A tryptophan just past the end of a β-strand was the most distinctive residue of the binding site on the target, a cyanovirin-N domain-containing protein from Verticillium. All structures and outcomes here were computed, so every statement about binding is a prediction and not a measurement.

Target sequence: MHVTKSLTALLALSTGAVSYKIRIFSSRDCSAGGGAAQEINVEDNTCRWNDNLRVNARSFRVLAYGAGRQRAEFYDSGCFPGTSAVIQSFWADGGSDQFKKDRCINLSRVARAYASWSR

Starting 69-residue minibinder: QDYDMAVVIKVGGKYYAIYYDKKARKYKLYEGDSPEDPWTEIDPKKNPEIFRKAKRKLEEARARQLRLQ

Backbone model:
């Protein structure tokens, strides 16, 4: 018996990037009145900051989960340098009791940077 | 600092972080034992393979993000 298989090399250790998606609000309780709101995607193993963010967040809603075992982390300053001041973190994959679609989460401090990390 | 995205990769049990510093007009590259502190800045010229891998991941992530906007 003859079996032919093309062993496509796995140079592609990188899987397609998966993002969690949230809507961030400058107000508490995800209030859209008068306050600014913005939808953002945060790709795994990245941190977003600065020019692409119009809102300094006091609350957010989850719109889409990230990949398995990804954590969403929220920082009160920037991604760098050094230790970001972590406000809160969550499993972003749907396994958290708090990070759930369509829930509003109030942050303990204002968030200015948003990361997703594989654990 | 004047940048919009950073990326972290794991290579050989170490973590590397990269972003493009718009003010300095160059990439900044860091090494750490975890995805958190402490980070130590390292020279891309002395770490060319790591730099190439990190830069590629950063540019790919930036390109994906721009398509969403």
């Amino acid at each position: 018996m003859h079996v032919t298989k093309s062993l496509t090399a796995l140079l592609a250790l990188s899987t397609g990037a998966v993002s969690y998606k949230i809507r961030i609000f400058s107000s508490r309780d995800c209030s859209a009145g008068g306050g600014a709101a913005q939808e953002i995607n945060v790709e795994d193993n990245t941190c977003r900051w600065n020019d692409n963010l119009r809102v300094n967040a006091r609350s957010f809603r989850v719109l889409a989960y990230g990949a398995g075992r990804q954590r969403a982390e929220f920082y009160d300053s920037g991604c760098f340098p050094g230790t970001s001041a972590v406000i809160q973190s969550f499993w972003a994959d749907g396994g958290s009791d708090q990070f759930k679609k369509d829930r509003c989460i109030n942050l303990s401090r204002v968030a200015r940077a948003y990361a997703s990390w594989s654990r | 600092q004047d940048y919009d995205m950073a990326v972290v990769i794991k290579v050989g049990g170490k973590y590397y972080a990269i972003y493009y510093d718009k003010k300095a007009r160059k990439y900044k590259l860091y090494e750490g034992d975890s995805p958190e502190d402490p980070w130590t800045e390292i020279d891309p010229k002395k770490n060319p393979e790591i730099f190439r891998k990190a830069k590629r991941k950063l540019e790919e992530a930036r390109a994906r993000q721009l398509r969403l906007q």

That tryptophan, W49, ended a target segment that paired with the binder's first strand and the loop before it. Backbone hydrogen bonds joined binder D4, A6 and V8 to target W49, C47 and N45, respectively. The binder's sheet also rested against target F80, and its helix lay over target N41, E43 and R48. All substitutions were made in the binder, and the starting design was the first running best.

## Mutant 1: Q65W

Q65, in the binder's helix, packed against target R48. Replacing it with tryptophan was expected to hurt binding. The mutant could not be placed reliably on the target, so its contacts were unknown. A rigid indole may have fitted this polar patch less well than a flexible amide.

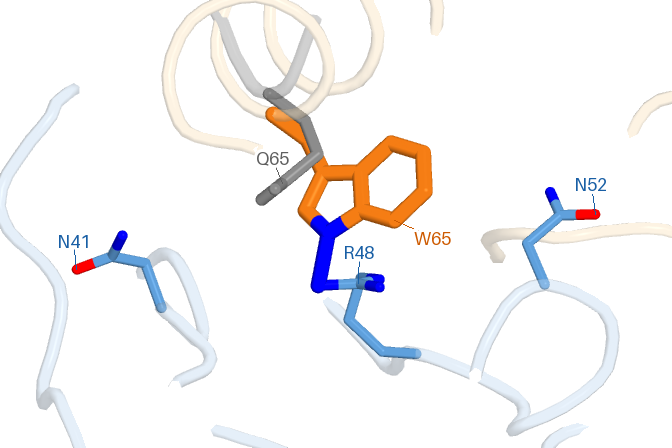
Q65W beside target N41, R48 and N52, with the old side chain in gray, the new one in orange and target residues in blue. These views use one predicted model apiece and draw its polar contacts as dashes; a bond that most other predictions lack is treated as absent in the text.

## Mutant 2: Q65H

Q65H put a smaller, more polar ring in place of the glutamine that met target R48. This too was expected to hurt, and the binding mode was again uncertain. Bulk alone therefore seemed an incomplete explanation, as both rings lacked glutamine's flexibility.

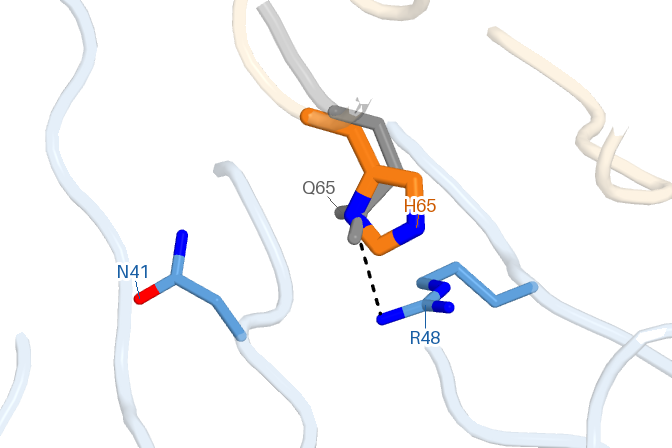
Q65H with target N41 and R48.

## Mutant 3: Y3Q, D4T, L68I

In the binder's N-terminal loop, Y3 grazed target W49 and N50, and D4 shared a backbone hydrogen bond with W49. L68, in the helix, leaned on target N41. Together, the substitutions were expected to hurt. No dependable complex emerged, and none of them could be singled out.

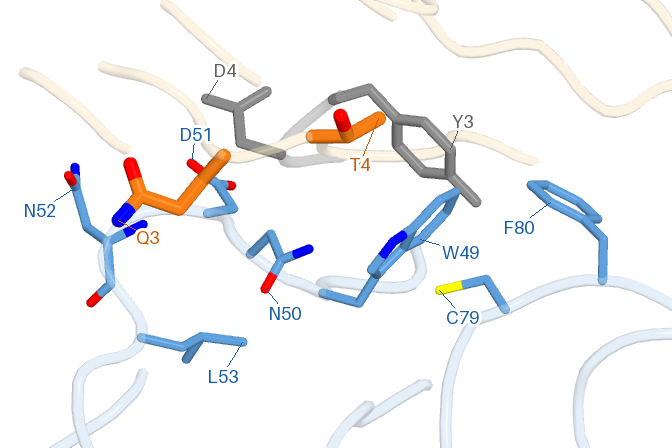
D4T and Y3Q near target W49, N50, D51 and N52.

## Mutant 4: Q1N, P35D, Q65W

Binder Q1 had no lasting target contact, loop residue P35 brushed target R119, and Q65 lay against target R48. The combination was expected to hurt greatly, and it left the binder's placement unresolved. Q65W alone had carried a smaller penalty, suggesting that at least one of the other substitutions added to it.

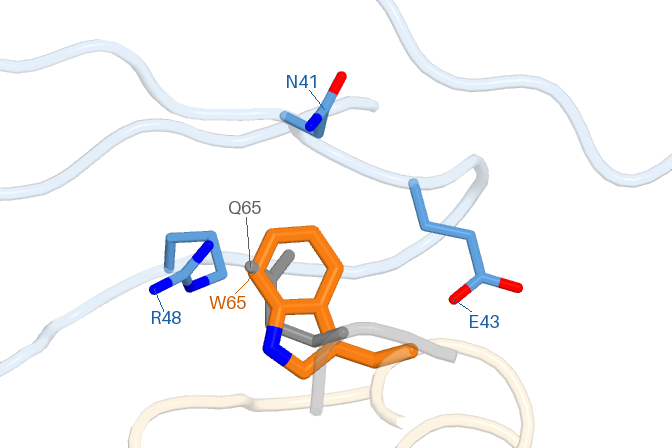
Q65W with target N41, E43 and R48.

## Mutant 5: K57Y

K57, in the binder's helix, made only glancing contact with target S14. Tyrosine here was expected to hurt, and the modelled complex became unreliable. So faint an original contact did not explain the loss.

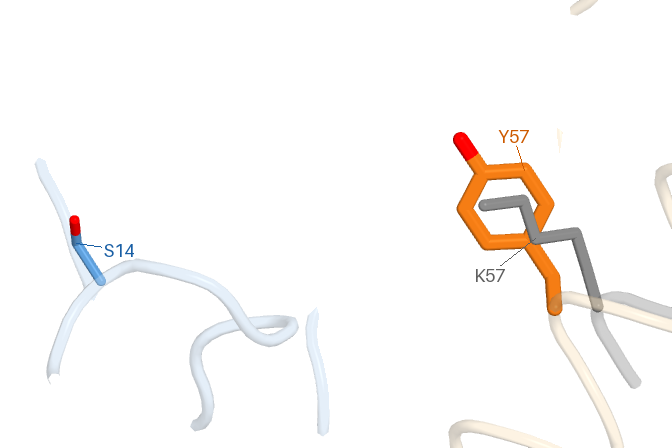
K57Y near target S14.

## Mutant 6: D4I

D4I changed only the binder loop residue whose backbone bonded to target W49. The substitution was expected to hurt, and no trustworthy arrangement was found. Isoleucine, like the threonine in mutant 3, is uncharged and β-branched, and may have suited the loop's shape or polar surroundings less well than aspartate.

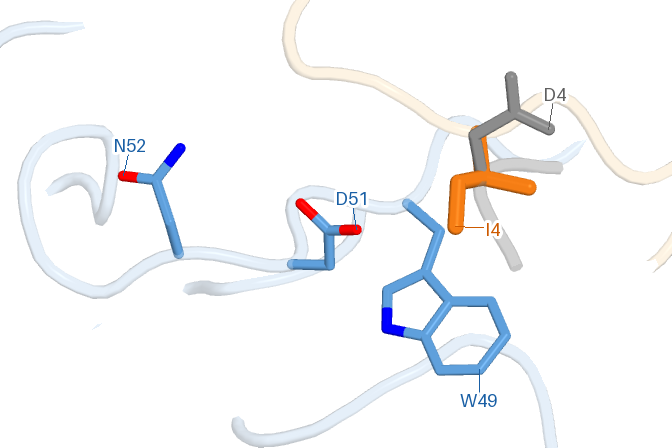
D4I with target W49, D51 and N52.

## Mutant 7: V8L, Y20F, R56K

V8, in the binder's first strand, paired with the backbone of target N45 and packed against target W117. Neither Y20, in the second strand, nor R56, in the helix, touched the target consistently. The set was expected to help greatly, and the mutant became the running best.

L8 kept both of valine's contacts, while F20 and K56 stayed clear of the interface. Binder Y19 gained packing on target P81, and Q65 a hydrogen bond to target N41, as L68 left N41. Leucine's longer reach toward the W117 ring was a plausible cause, but this mutant could not separate the three substitutions.

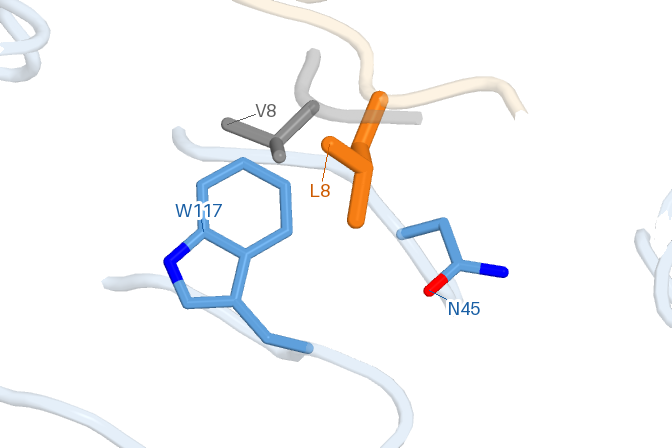
V8L with target N45 and W117.

## Mutant 8: Y30P

Y30, in the binder's third strand, packed against target P81. A proline in its place was expected to hurt. P30 made no persistent contact and the binder shifted, losing Y19's packing on P81 and the hydrogen bonds from D4 to target N50 and from Q65 to target N41. Binder M5 and L68 picked up target R48 and N41, respectively. Proline removed an aromatic face and, lacking a backbone NH, probably disturbed the sheet.

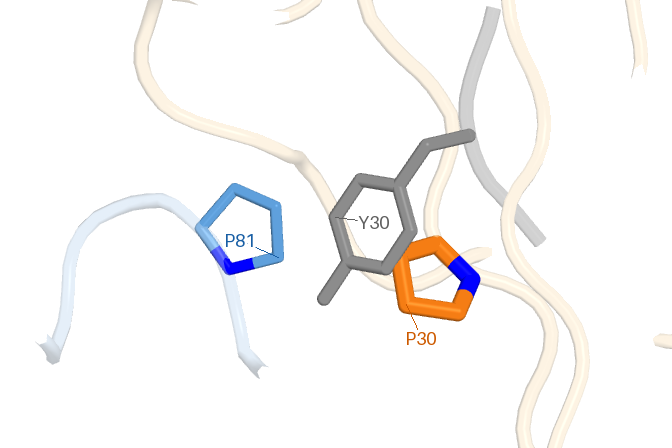
Y30P with target P81.

## Mutant 9: L8R, Y30F, R64T

Binder L8 met target N45 and W117, and Y30 met target P81. R64, in the helix, packed on target A17 and E43 and formed a salt bridge with E43. Changing all three was expected to hurt.

In the shifted complex, R8 kept leucine's contacts, F30 only skimmed P81, and T64 touched E43 without a salt bridge. Binder Y19 also left P81. The lost charge pair, the looser grip on P81 or a charge beside W117 could each have contributed.

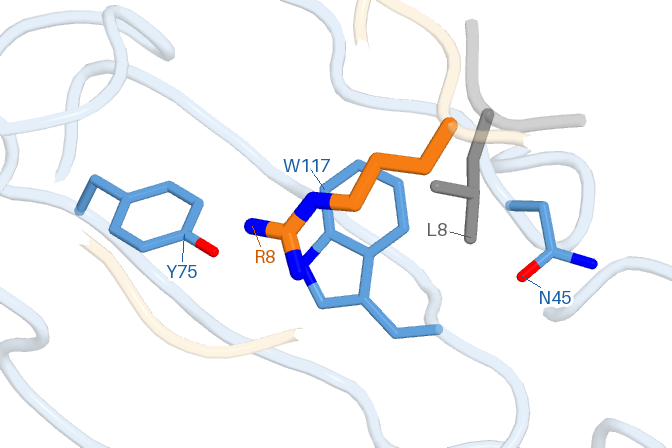
L8R with target N45, Y75 and W117.

## Mutant 10: W39H, R64D, Q69S

Binder loop residue W39 rested on target P81, R64 was paired with target E43, and the terminal Q69 packed against and hydrogen-bonded to target N52. These substitutions were expected to hurt severely. The mutant had no reliable bound position. Aspartate facing E43 would turn attraction into repulsion, although the smaller side chains at 39 and 69 may also have mattered.

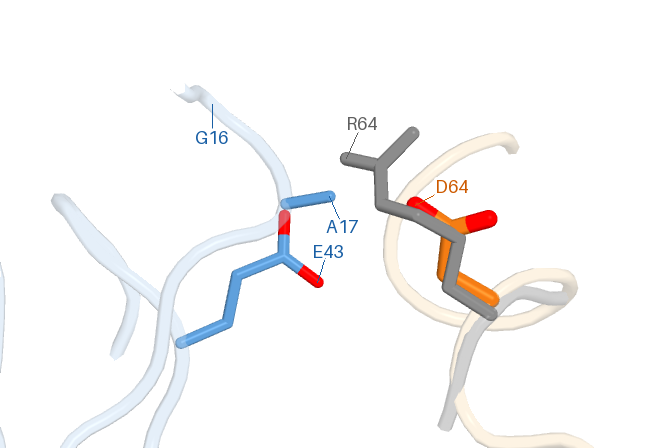
R64D near target G16, A17 and E43, with the mutant laid onto the earlier design's pose.

## Mutant 11: L8V

L8V restored the original valine at the binder position facing target N45 and W117, while keeping F20 and K56. The reversion was expected to hurt. V8 made the same contacts, but binder Y19 lost target P81, and D37 gained a hydrogen bond to the backbone of target G82. This isolated a benefit of leucine in mutant 7, perhaps from a closer fit against W117.

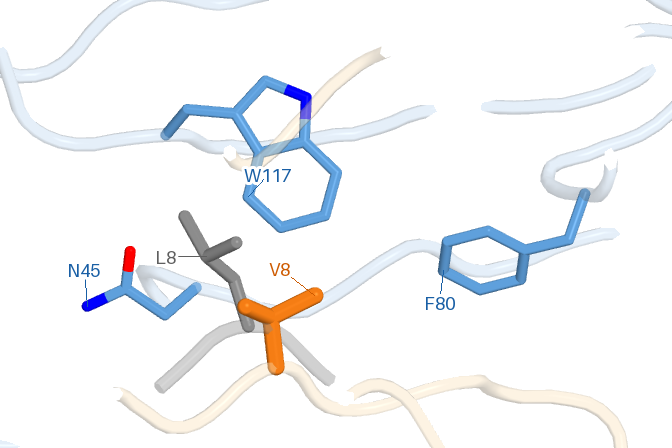
L8V with target N45, F80 and W117.

## Mutant 12: Y3F, A6G, G12A

Binder Y3 lightly touched target W49, A6 paired with the backbone of target C47, and loop residue G12 had no regular partner. The three substitutions were expected to hurt.

G6 kept the backbone bond, F3 grazed target R48 and N50, and A12 stayed off the target. Binder D4, Y19 and Q65 lost contacts with target D51, P81 and N41, respectively. Glycine may have loosened the pairing strand, but its effect was not tested alone.

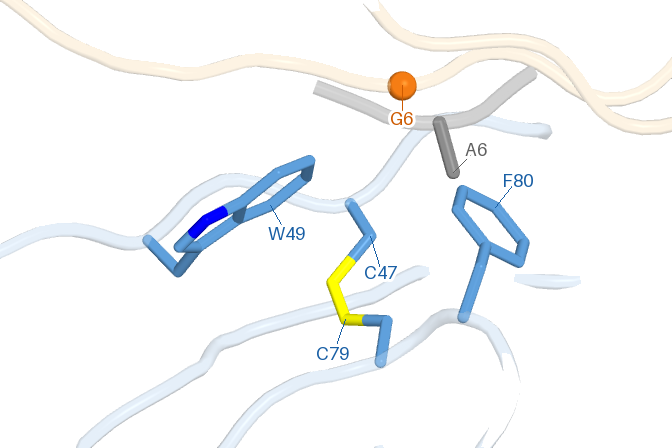
A6G with target C47, W49, C79 and F80.

## Mutant 13: A17H

The binder's A17, in its second strand, scarcely reached target P81. Histidine was expected to help, and this mutant became the running best.

H17 hydrogen-bonded to the backbone of target C79 and packed against C79, P81 and W117. Binder A6 gained packing on target W49, although the Y19 contact with P81 and the Q65 bond to target N41 lapsed. The imidazole probably filled space that alanine had left open, while offering a polar partner to the target's backbone.

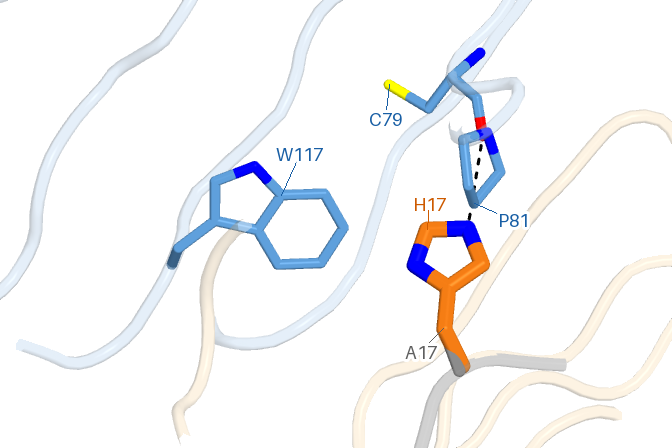
Binder substitution A17H with target C79, P81 and W117.

## Mutant 14: A61W

A61, in the binder's helix, just brushed target E43 and T46. Tryptophan was expected to hurt a great deal. W61 packed against E43, T46 and R48, while binder Q65 gave up its packing on R48 for a hydrogen bond to E43, and P35 reached target S118. Despite the added contacts, the large ring probably crowded a polar surface where alanine had let the helix sit close.

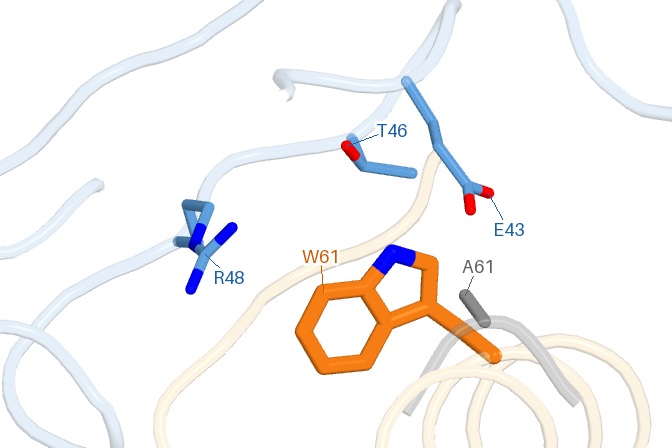
A61W with target E43, T46 and R48.

## Mutant 15: M5V, L8A, R62Y

In the binder's first strand, M5 packed on target R48, and L8 on target N45 and W117. R62, in the helix, had no stable contact. This combination was expected to hurt.

V5 only skimmed target T46 through W49, and Y62 grazed target N52. A8 kept the backbone bond and touched W117 but no longer packed on N45, and binder D4 stopped packing on target N50. Shorter strand side chains probably filled the interface less well, in line with L8V, though their shares were unknown.

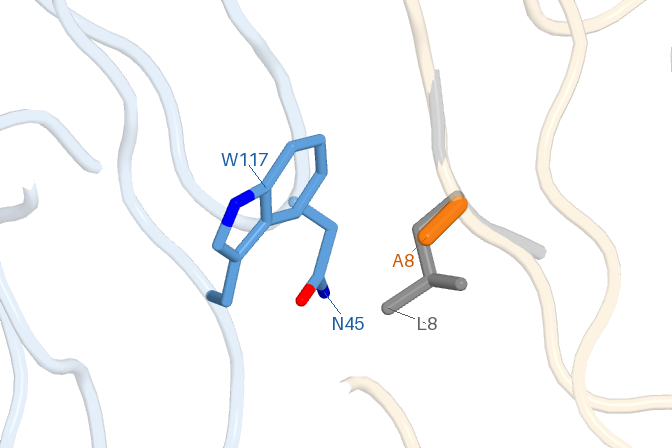
L8A with target N45 and W117.

## Mutant 16: A6I, R64E, L68I

Binder A6 bonded to target C47 and packed on target W49, R64 formed its salt bridge with target E43, and L68 touched target N41. A large loss was predicted, with the set expected to hurt far more than most.

The binder moved, and I6 kept the backbone bond but packed on target C79 instead of W49. E64 sat near the like-charged E43, while I68 still met N41. Binder H17 lost both its C79 bond and its packing on target W117. Crowding at position 6 and repulsion at 64 were both plausible causes.

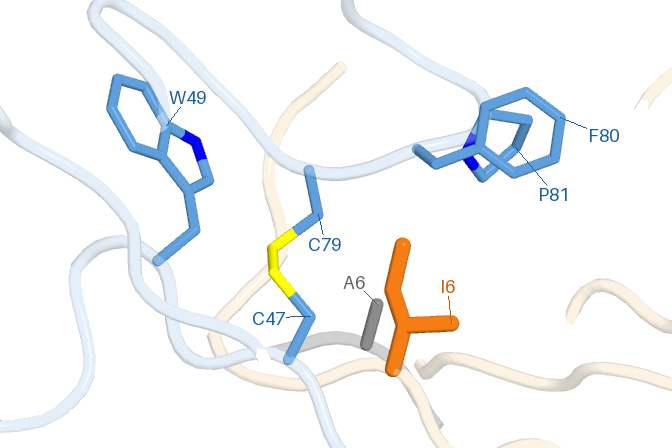
A6I with target C47, W49, C79, F80 and P81.

## Mutant 17: D2N

D2, in the binder's N-terminal loop, made no sustained contact with the target. Its neutral counterpart, asparagine, was expected to help, giving a new running best. N2 also stayed off the target, while binder Q65 regained its hydrogen bond to target N41 and Q69 packed on target N52. These distant changes did not explain how the substitution acted.

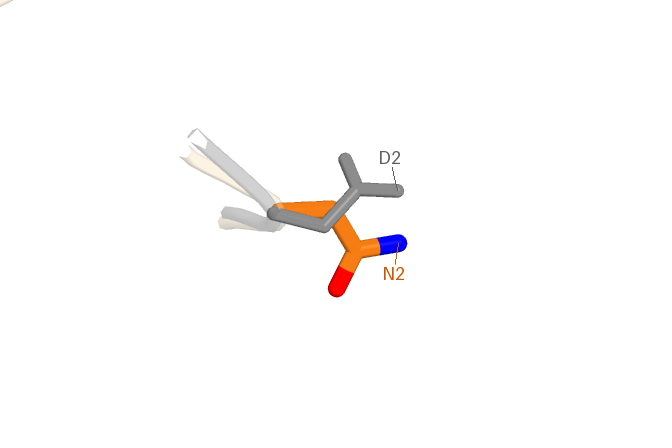
D2N, with no target residue close enough to be drawn.

## Mutant 18: P35L

The backbone of binder loop residue P35 hydrogen-bonded to target R119. Leucine at this position was expected to hurt. L35 packed on R119 without that bond, binder E36 lost its packing on R119, and Q65 lost its bond to target N41 as L68 returned there. Proline's rigidity may have held the loop in a shape suited to the arginine.

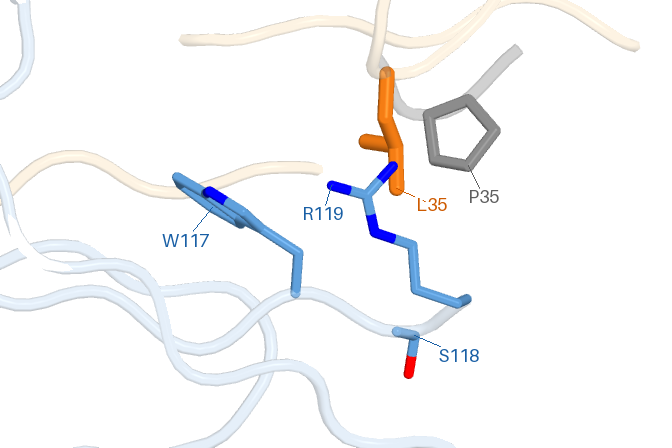
P35L with target W117, S118 and R119.

## What the predictions favored

The overall best was mutant 17, which carried D2N, V8L, A17H, Y20F and R56K. It had a confidently modelled interface and was predicted to bind far better than the starting design.

Final sequence: QNYDMAVLIKVGGKYYHIYFDKKARKYKLYEGDSPEDPWTEIDPKKNPEIFRKAKKKLEEARARQLRLQ

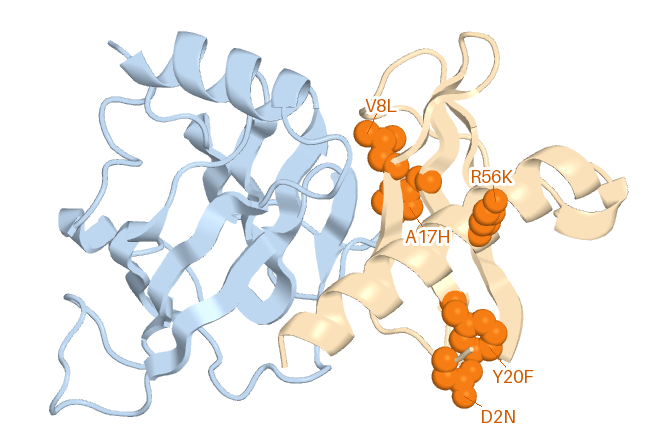
The final complex, with the target in pale blue, the binder in pale orange and side chains that differ from the start as orange spheres.

The modelled interface rested on backbone pairing of binder positions 4, 6 and 8 with target W49, C47 and N45. The predictions favored aspartate at 4, despite the nearby target D51, and leucine at 8 against target W117. Alanine at 6 also appeared suitable, although its alternatives were tried only in combinations. Histidine at binder position 17 supplied both ring packing and a bond to the target's C79 backbone. Binder Y19 covered target W49 and F80, Y30 and W39 covered P81, and P35 and E36 engaged R119.

On the helix, the predictions favored a small residue at 61 and a flexible glutamine at 65, next to target N41 and R48. Arginine at 64 complemented target E43, and every mutant lacking it fared worse, though all carried other substitutions. Away from the interface, asparagine was preferred to aspartate at 2, and lysine to tyrosine at 57. The predictions argued against bulky or rigid rings at 61 and 65, β-branched residues at 4, proline in the third strand, leucine in place of P35 and, less certainly, an acidic side chain facing target E43.